Student: The target is a cohesin domain-containing protein from a Marinimicrobia bacterium: MKTGRYIFLSLIFLISCEEEIALPTLSLTPESLSIDIGSVGELTLQINDLEDAIFGISLRIAYDSTGVSFAGSTEFGEGYFSSSEIVTFLKDTSSAIHIATTLTSGEGVSGSGILYTLEFEGKSQGSHLVEILPNFLFFYDSSGSKITIPNLIISSATINVE

The starting nanobody, numbered sequentially, is: QVQLQESGGGLVQAGGSLRLSCAASEHTDSIELLGWFRQAPGKEREFVAAIGWYDDDTYYADSVKGRFTISRDNAKRTQYLQMSSLKPEDTAVYYCAAAHFFIPVDRAGFYDYWGQGTQVTVSS

Co-folded model of the target and the binder:
Amino acid sequence: MKTGRYIFLSLIFLISCEEEIALPTLSLTPESLSIDIGSVGELTLQINDLEDAIFGISLRIAYDSTGVSFAGSTEFGEGYFSSSEIVTFLKDTSSAIHIATTLTSGEGVSGSGILYTLEFEGKSQGSHLVEILPNFLFFYDSSGSKITIPNLIISSATINVE
Amino acid sequence: QVQLQESGGGLVQAGGSLRLSCAASEHTDSIELLGWFRQAPGKEREFVAAIGWYDDDTYYADSVKGRFTISRDNAKRTQYLQMSSLKPEDTAVYYCAAAHFFIPVDRAGFYDYWGQGTQVTVSS
Repeated sequence: MKTGRYIFLSLIFLISCEEEIALPTLSLTPESLSIDIGSVGELTLQINDLEDAIFGISLRIAYDSTGVSFAGSTEFGEGYFSSSEIVTFLKDTSSAIHIATTLTSGEGVSGSGILYTLEFEGKSQGSHLVEILPNFLFFYDSSGSKITIPNLIISSATINVE
Repeated sequence: QVQLQESGGGLVQAGGSLRLSCAASEHTDSIELLGWFRQAPGKEREFVAAIGWYDDDTYYADSVKGRFTISRDNAKRTQYLQMSSLKPEDTAVYYCAAAHFFIPVDRAGFYDYWGQGTQVTVSS
């Protein structure tokens, strides 16, 4: 019977497709965070499945300053760059957080890890977007040249202040 | 496209002062760092000073600390290098620069925009 063979072969092909390489992501998690007015909550910025090695990253995260305020960071790139000496600069302009991290030596890091943990205080009731701005995201190699990351998925987050 | 133009170079006697200016043709929100480099004849281009676009943090090469001051006026899209107690060794072409990535501040390869340069000559 030829029909049973085709069904079995179709199942094998489906199993093989499940082994495809995952796309790289840069994401804020949790995607939705609930906090009370005057309380501090935490978002984690994470890279996953980056094949290209990066020596440095520069980025900007916009937030609704009428609803939340930036309260600090407890992670400054050591999670992703873990075995390497790094330098991080962070500046809050009261509407966006400007962050850059670079290795001081070596060739760069690929893979997955936590870049930053960002704390926000609730100011007013509502749903407030915290957004990774794609036009201000730069990756660099060890020569200082910009790197393009093909098919990078960027995921932002929402803080619900109750 | 951002274009940078230096001015204020010239001839000055040792011990004198000079103020360099660098004007940007347009503002871009993605600039994080402003800097000055210099190149003397037969030498490699070297870091002089840098300042953050969004803060007041300043950085200086050891050879100019205490003598040079970098500043900026964001409303005029201009950065300045005030040079005092000038020495013949400060003779060089001075280049202003700007970068999207503000670290490492002393590596020319990380600066994205450059001026054409202005000559500073310090006579003994």

Tutor: All structures and binding effects here are predicted by computation rather than measured in a laboratory.

Student: The first step is G109L, in the nanobody's CDR3, where Gly109 grazes the target's Ser143 and Gly144. What happens?

Tutor: It is predicted to destabilize the complex, and no reliable binding mode emerges. There may be little room for leucine beside that target loop.

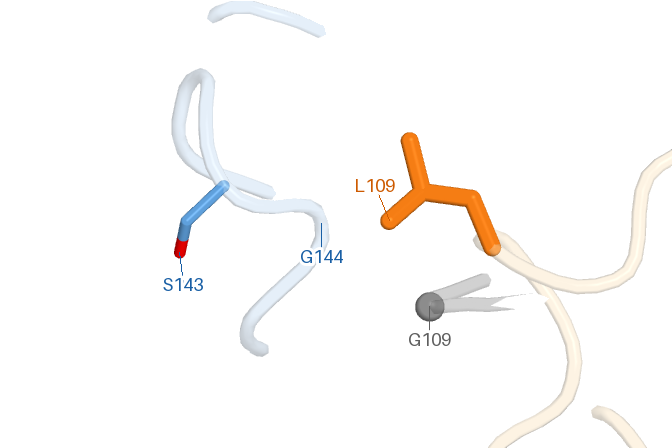
G109L near the target's Ser143 and Gly144, with the old side chain gray, the new one orange and target residues blue. These views use one predicted model apiece and draw its polar contacts as dashes; the discussion ignores those that don't recur across predictions.

Student: What about I103V? Ile103, in CDR3, rests against the target's Val87 and Thr102.

Tutor: That ranks lower, with the nanobody's placement uncertain. Valine is still hydrophobic but perhaps too short to fill the site.

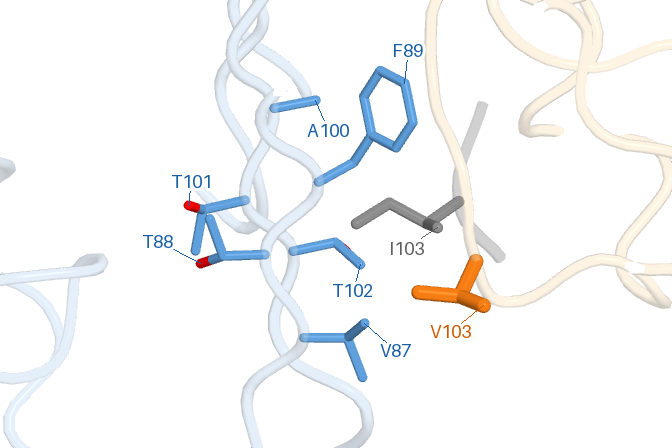
I103V with the target's Val87 and Thr102.

Student: Phe101 in CDR3 covers the target's Gly56, Ile57, Ser58, Ala100, Thr102 and Tyr140. How does F101L fare?

Tutor: It ranks about level, so the parent sequence stays. Leucine keeps only Ser58 and Tyr140, suggesting that the ring's wider coverage is dispensable.

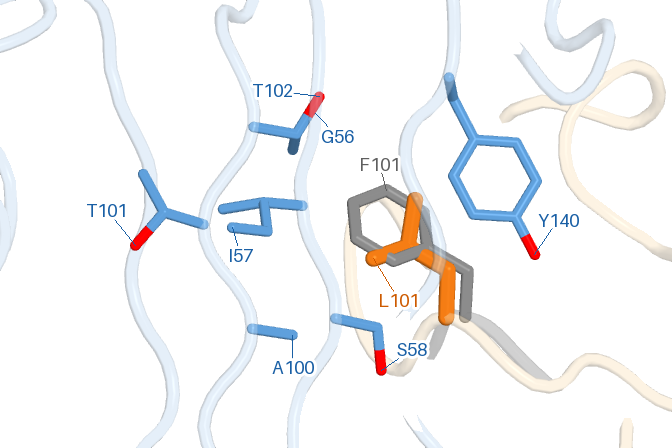
F101L with the target's Ser58, Ala100 and Tyr140.

Student: In CDR2, Tyr54 lies against the target's His98. What does Y54N do?

Tutor: It is inferior by the score and gives no dependable model of the complex. A small amide probably cannot replace a broad ring against histidine.

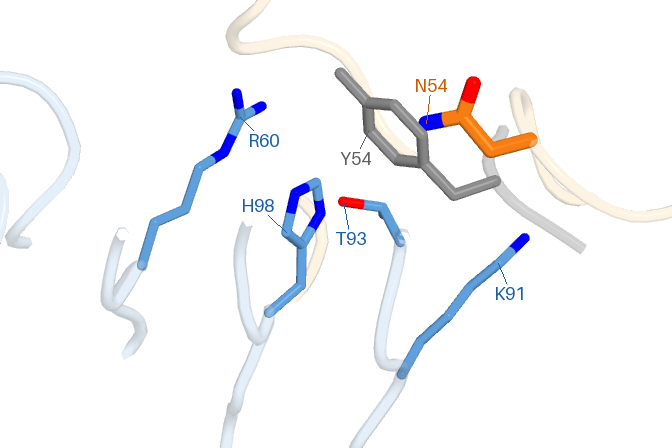
Y54N with the target's Arg60 and His98.

Student: And D112Y, where CDR3's Asp112 forms a salt bridge with the target's Lys146?

Tutor: The mutation ranks lower, leaving the binding geometry unresolved. Losing the negative charge may be responsible, as may the added bulk.

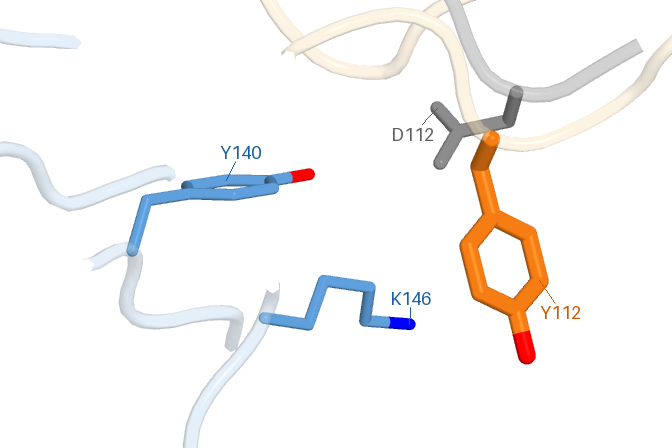
D112Y with the target's Tyr140 and Lys146.

Student: Phe102 in CDR3 meets the target's Phe89. What comes of F102P?

Tutor: It is predicted to stabilize the complex greatly and becomes the parent sequence. Proline touches both Phe89 and Ala100 on the target, while the nanobody's Tyr54 now contacts and hydrogen-bonds to the target's Arg60. Proline restricts the backbone, so it may hold CDR3 in a shape that fits these strands.

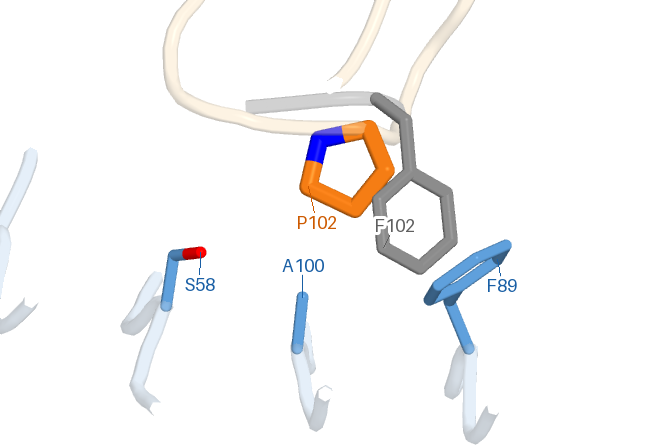
F102P with the target's Phe89 and Ala100.

Student: CDR3's His100 now touches the target's Phe138 and hydrogen-bonds to its Lys146. What about H100D?

Tutor: It is superior by the score and is carried forward. Aspartate keeps the Phe138 contact, lies against Lys146 and forms a salt bridge with it. Pairing opposite charges likely explains the gain.

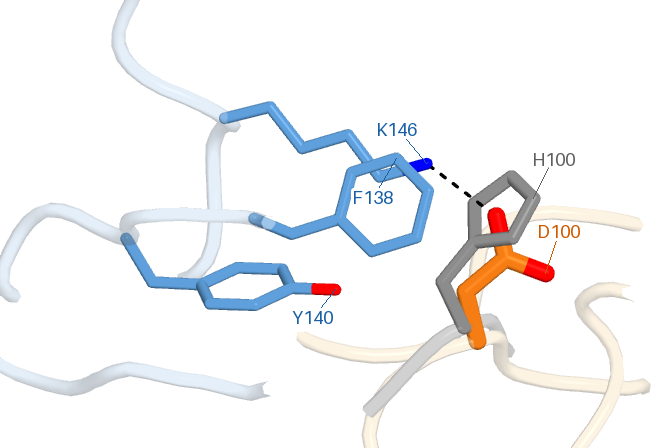
H100D with the target's Phe138 and Lys146.

Student: Next is F110L. Phe110, in CDR3, sits against the target's Phe55, Tyr140, Ser143 and Gly144.

Tutor: This ranks far lower, and the nanobody cannot be placed with confidence. Leucine probably lacks the flat surface needed to span the aromatic residues and the adjoining loop.

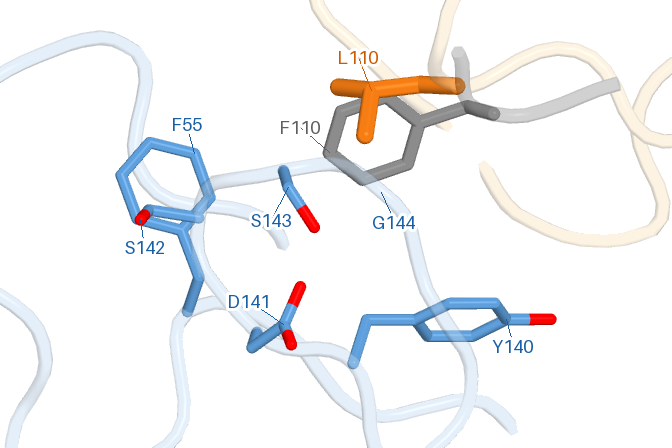
F110L with the target's Phe55, Tyr140, Ser143 and Gly144.

Student: How about F101W? Phe101 still covers the target's Gly56 to Ser58, Ala100, Thr102 and Tyr140.

Tutor: The ranking hardly moves, and phenylalanine stays. Tryptophan instead meets the target's Phe138, Tyr140 and Lys146. The nanobody's Ile103 backbone gains a hydrogen bond to Tyr140 and its Phe110 reaches the target's Ser142, but its Asp112 loses the Lys146 salt bridge. These shifts may cancel out.

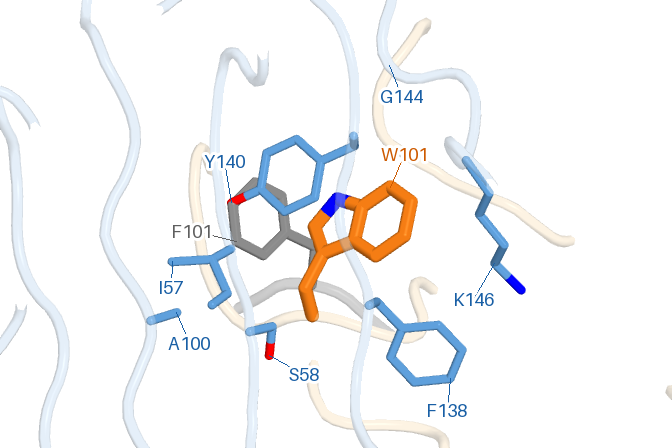
F101W with the target's Phe138, Tyr140 and Lys146.

Student: What does Y54S do, given Tyr54's contact with the target's His98?

Tutor: It is predicted to destabilize the complex. Serine leaves His98 and only brushes the target's Lys91. Like asparagine, it seems too small here.

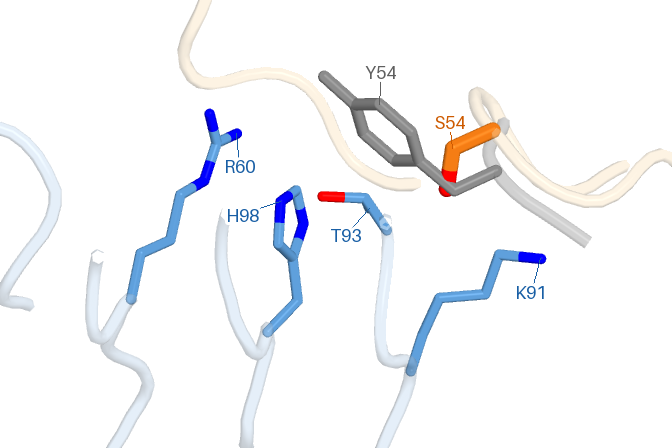
Y54S with the target's Lys91 and His98.

Student: In this parent sequence, Ile103 contacts the target's Val87, Thr88, Phe89, Ala100 and Thr102. And I103G?

Tutor: By the score it is far inferior. Glycine makes no lasting target contact, and the nanobody's Phe110 loses the target's Ser143. Removing the side chain likely uncovers a hydrophobic patch and loosens CDR3.

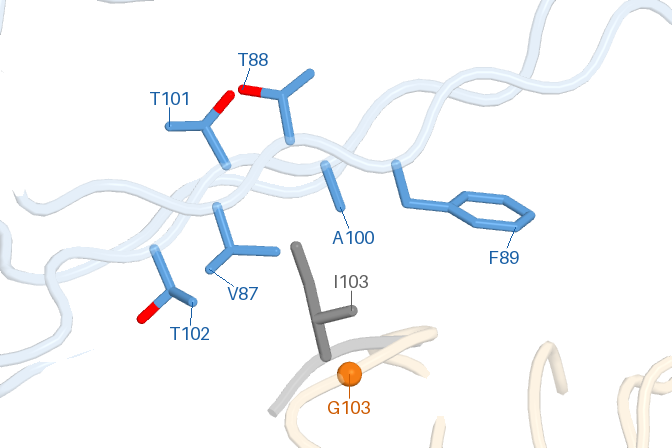
I103G with the target's Val87, Phe89 and Ala100.

Student: Asp100 touches the target's Phe138 and pairs with its Lys146. What follows from D100Y?

Tutor: A large predicted destabilization. Tyrosine still lies against Lys146, but the salt bridge and the Phe138 contact are gone. Together with the histidine comparison, this points to a preference for a compact acid.

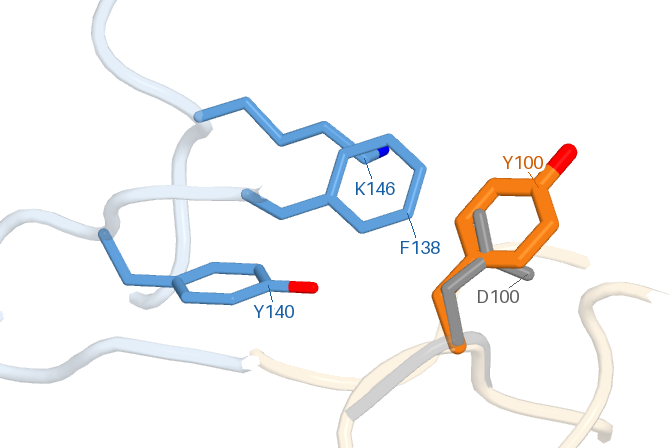
D100Y with the target's Phe138 and Lys146.

Student: Arg107 in CDR3 hydrogen-bonds to the backbone of the target's Ser142. How does R107Y compare?

Tutor: It ranks lower. Tyrosine only skims the target's Ser142 to Gly144, and the nanobody's Phe110 trades the target's Ser143 for Thr102. Arginine's long, flexible hydrogen-bond donor probably reaches backbone oxygens more easily.

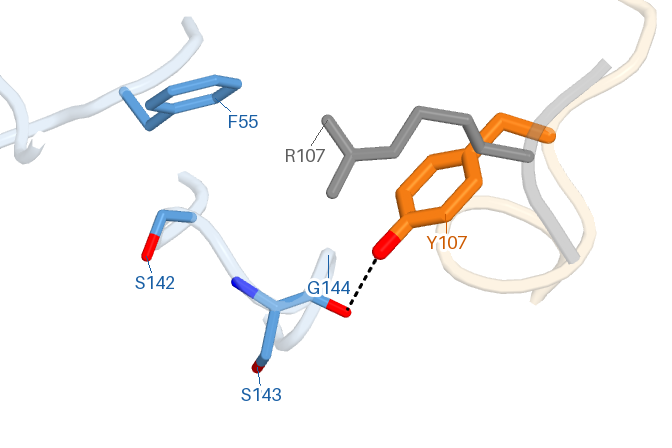
R107Y with the target's Ser142, Ser143 and Gly144.

Student: Then comes I103N, at the isoleucine touching the target's Val87 to Phe89, Ala100 and Thr102.

Tutor: That is predicted to destabilize the complex severely. Asparagine makes only glancing contact with Val87 and Thr102. Its size is similar to isoleucine's, so its polarity is the likelier problem.

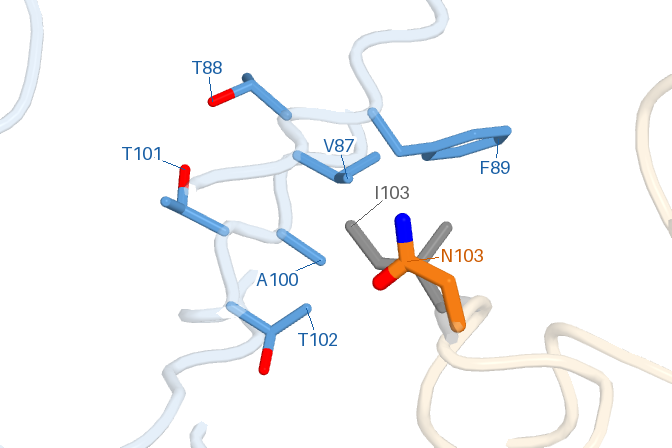
I103N with the target's Val87, Phe89 and Thr102.

Student: Pro104 in CDR3 now just brushes the target's Thr102. What about P104L?

Tutor: It ranks higher and becomes the parent sequence. Leucine settles against Thr102. The nanobody's Arg107 switches its hydrogen bond from the target's Ser142 backbone to the Thr104 backbone, and its Phe101 loses the target's Gly56. The gain may come from closer packing, the loop's adjustment, or both.

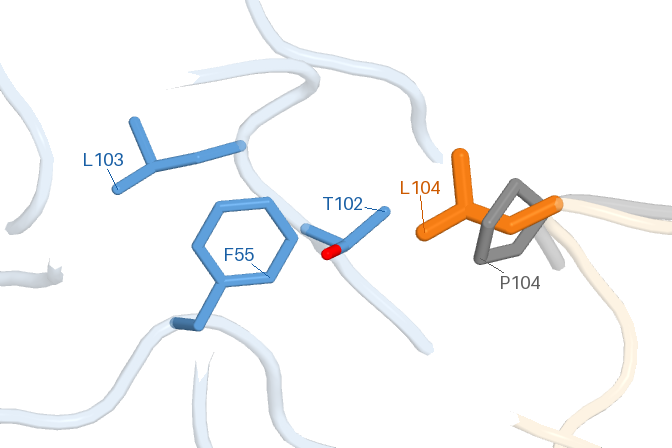
P104L with the target's Phe55, Thr102 and Leu103.

Student: What happens with Y54W, where Tyr54 still leans on the target's His98?

Tutor: The two are comparable by the score, so tyrosine remains. Tryptophan keeps His98 and adds the target's Thr93. Either large ring seems to suffice, unlike the small polar residues.

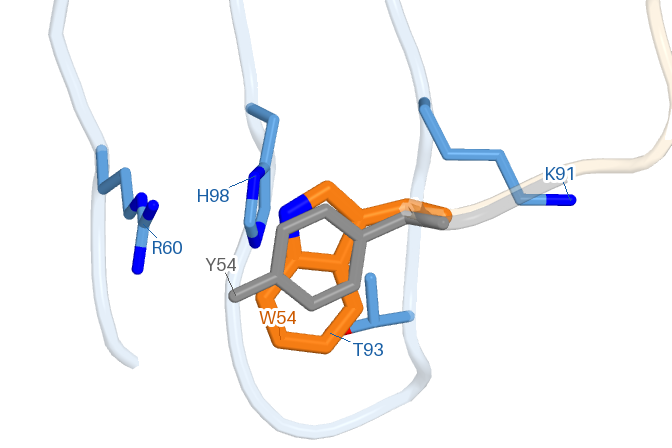
Y54W with the target's Thr93 and His98.

Student: Pro102 touches the target's Phe89 and Ala100. How does P102I do?

Tutor: It is inferior by the score. Isoleucine retains Phe89 but misses Ala100, as phenylalanine did. Proline's advantage therefore seems to lie in shape rather than hydrophobicity alone.

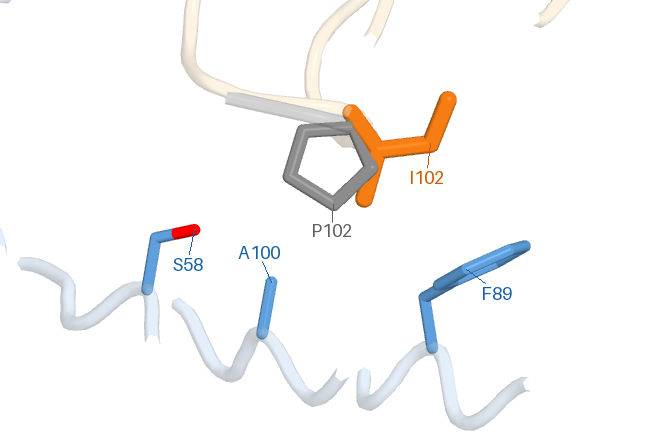
P102I with the target's Phe89 and Ala100.

Student: And I103M? Ile103 now contacts the target's Val87 to Phe89 and Ala100 to Thr102.

Tutor: It ranks about the same, and isoleucine is kept. Methionine holds all of these except Thr101. The nanobody's Tyr54 gains the target's Thr93, while its Phe101 loses the target's Ala100. A sufficiently large nonpolar side chain appears to be what matters.

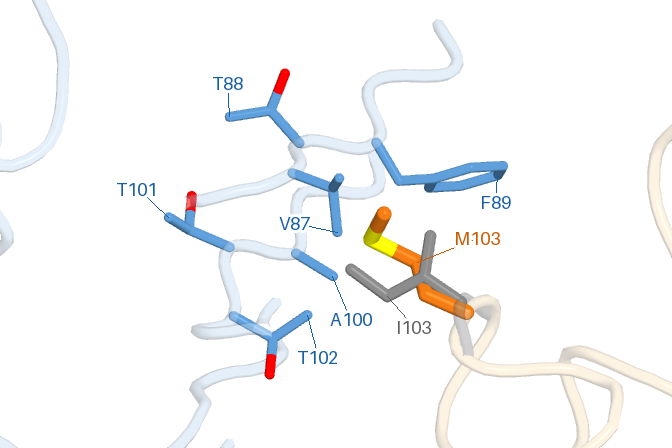
I103M with the target's Val87, Phe89, Ala100 and Thr102.

Student: Which design is best overall?

Tutor: The one carrying H100D, F102P and P104L, which ranks far higher than the start and has a confidently predicted interface: QVQLQESGGGLVQAGGSLRLSCAASEHTDSIELLGWFRQAPGKEREFVAAIGWYDDDTYYADSVKGRFTISRDNAKRTQYLQMSSLKPEDTAVYYCAAADFPILVDRAGFYDYWGQGTQVTVSS

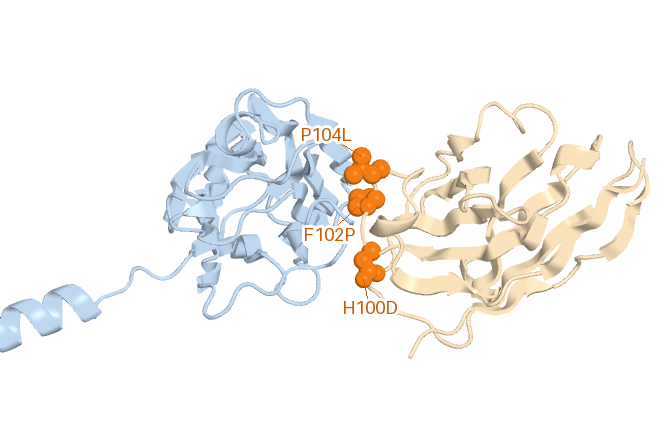
The whole final complex, with the target pale blue, the nanobody pale orange and side chains that differ from the start as orange spheres.

Student: So what does this target want from a binder?

Tutor: The predictions favor an interface carried mainly by CDR3. On the nanobody, they favor proline at 102 against the target's Phe89 and Ala100, isoleucine or methionine at 103 over its Val87 and Phe89 patch, and leucine at 104 against its Thr102. Phenylalanine at 110 suits the target's Phe55 and Tyr140, while 101 tolerates leucine, phenylalanine or tryptophan.

They also favor aspartates at 100 and 112 for the target's Lys146, arginine at 107 for a backbone hydrogen bond, and a large aromatic at 54 against the target's His98. In CDR1, Asp29 and Glu32 engage the target's Arg60 and Ser30 meets its Phe136 and Phe138, though no step tests these positions.

The predictions argue against small or polar side chains at 103, small ones at 54, isoleucine or phenylalanine at 102, leucine at 109 or 110, and tyrosine in place of the charged residues at 100, 107 and 112.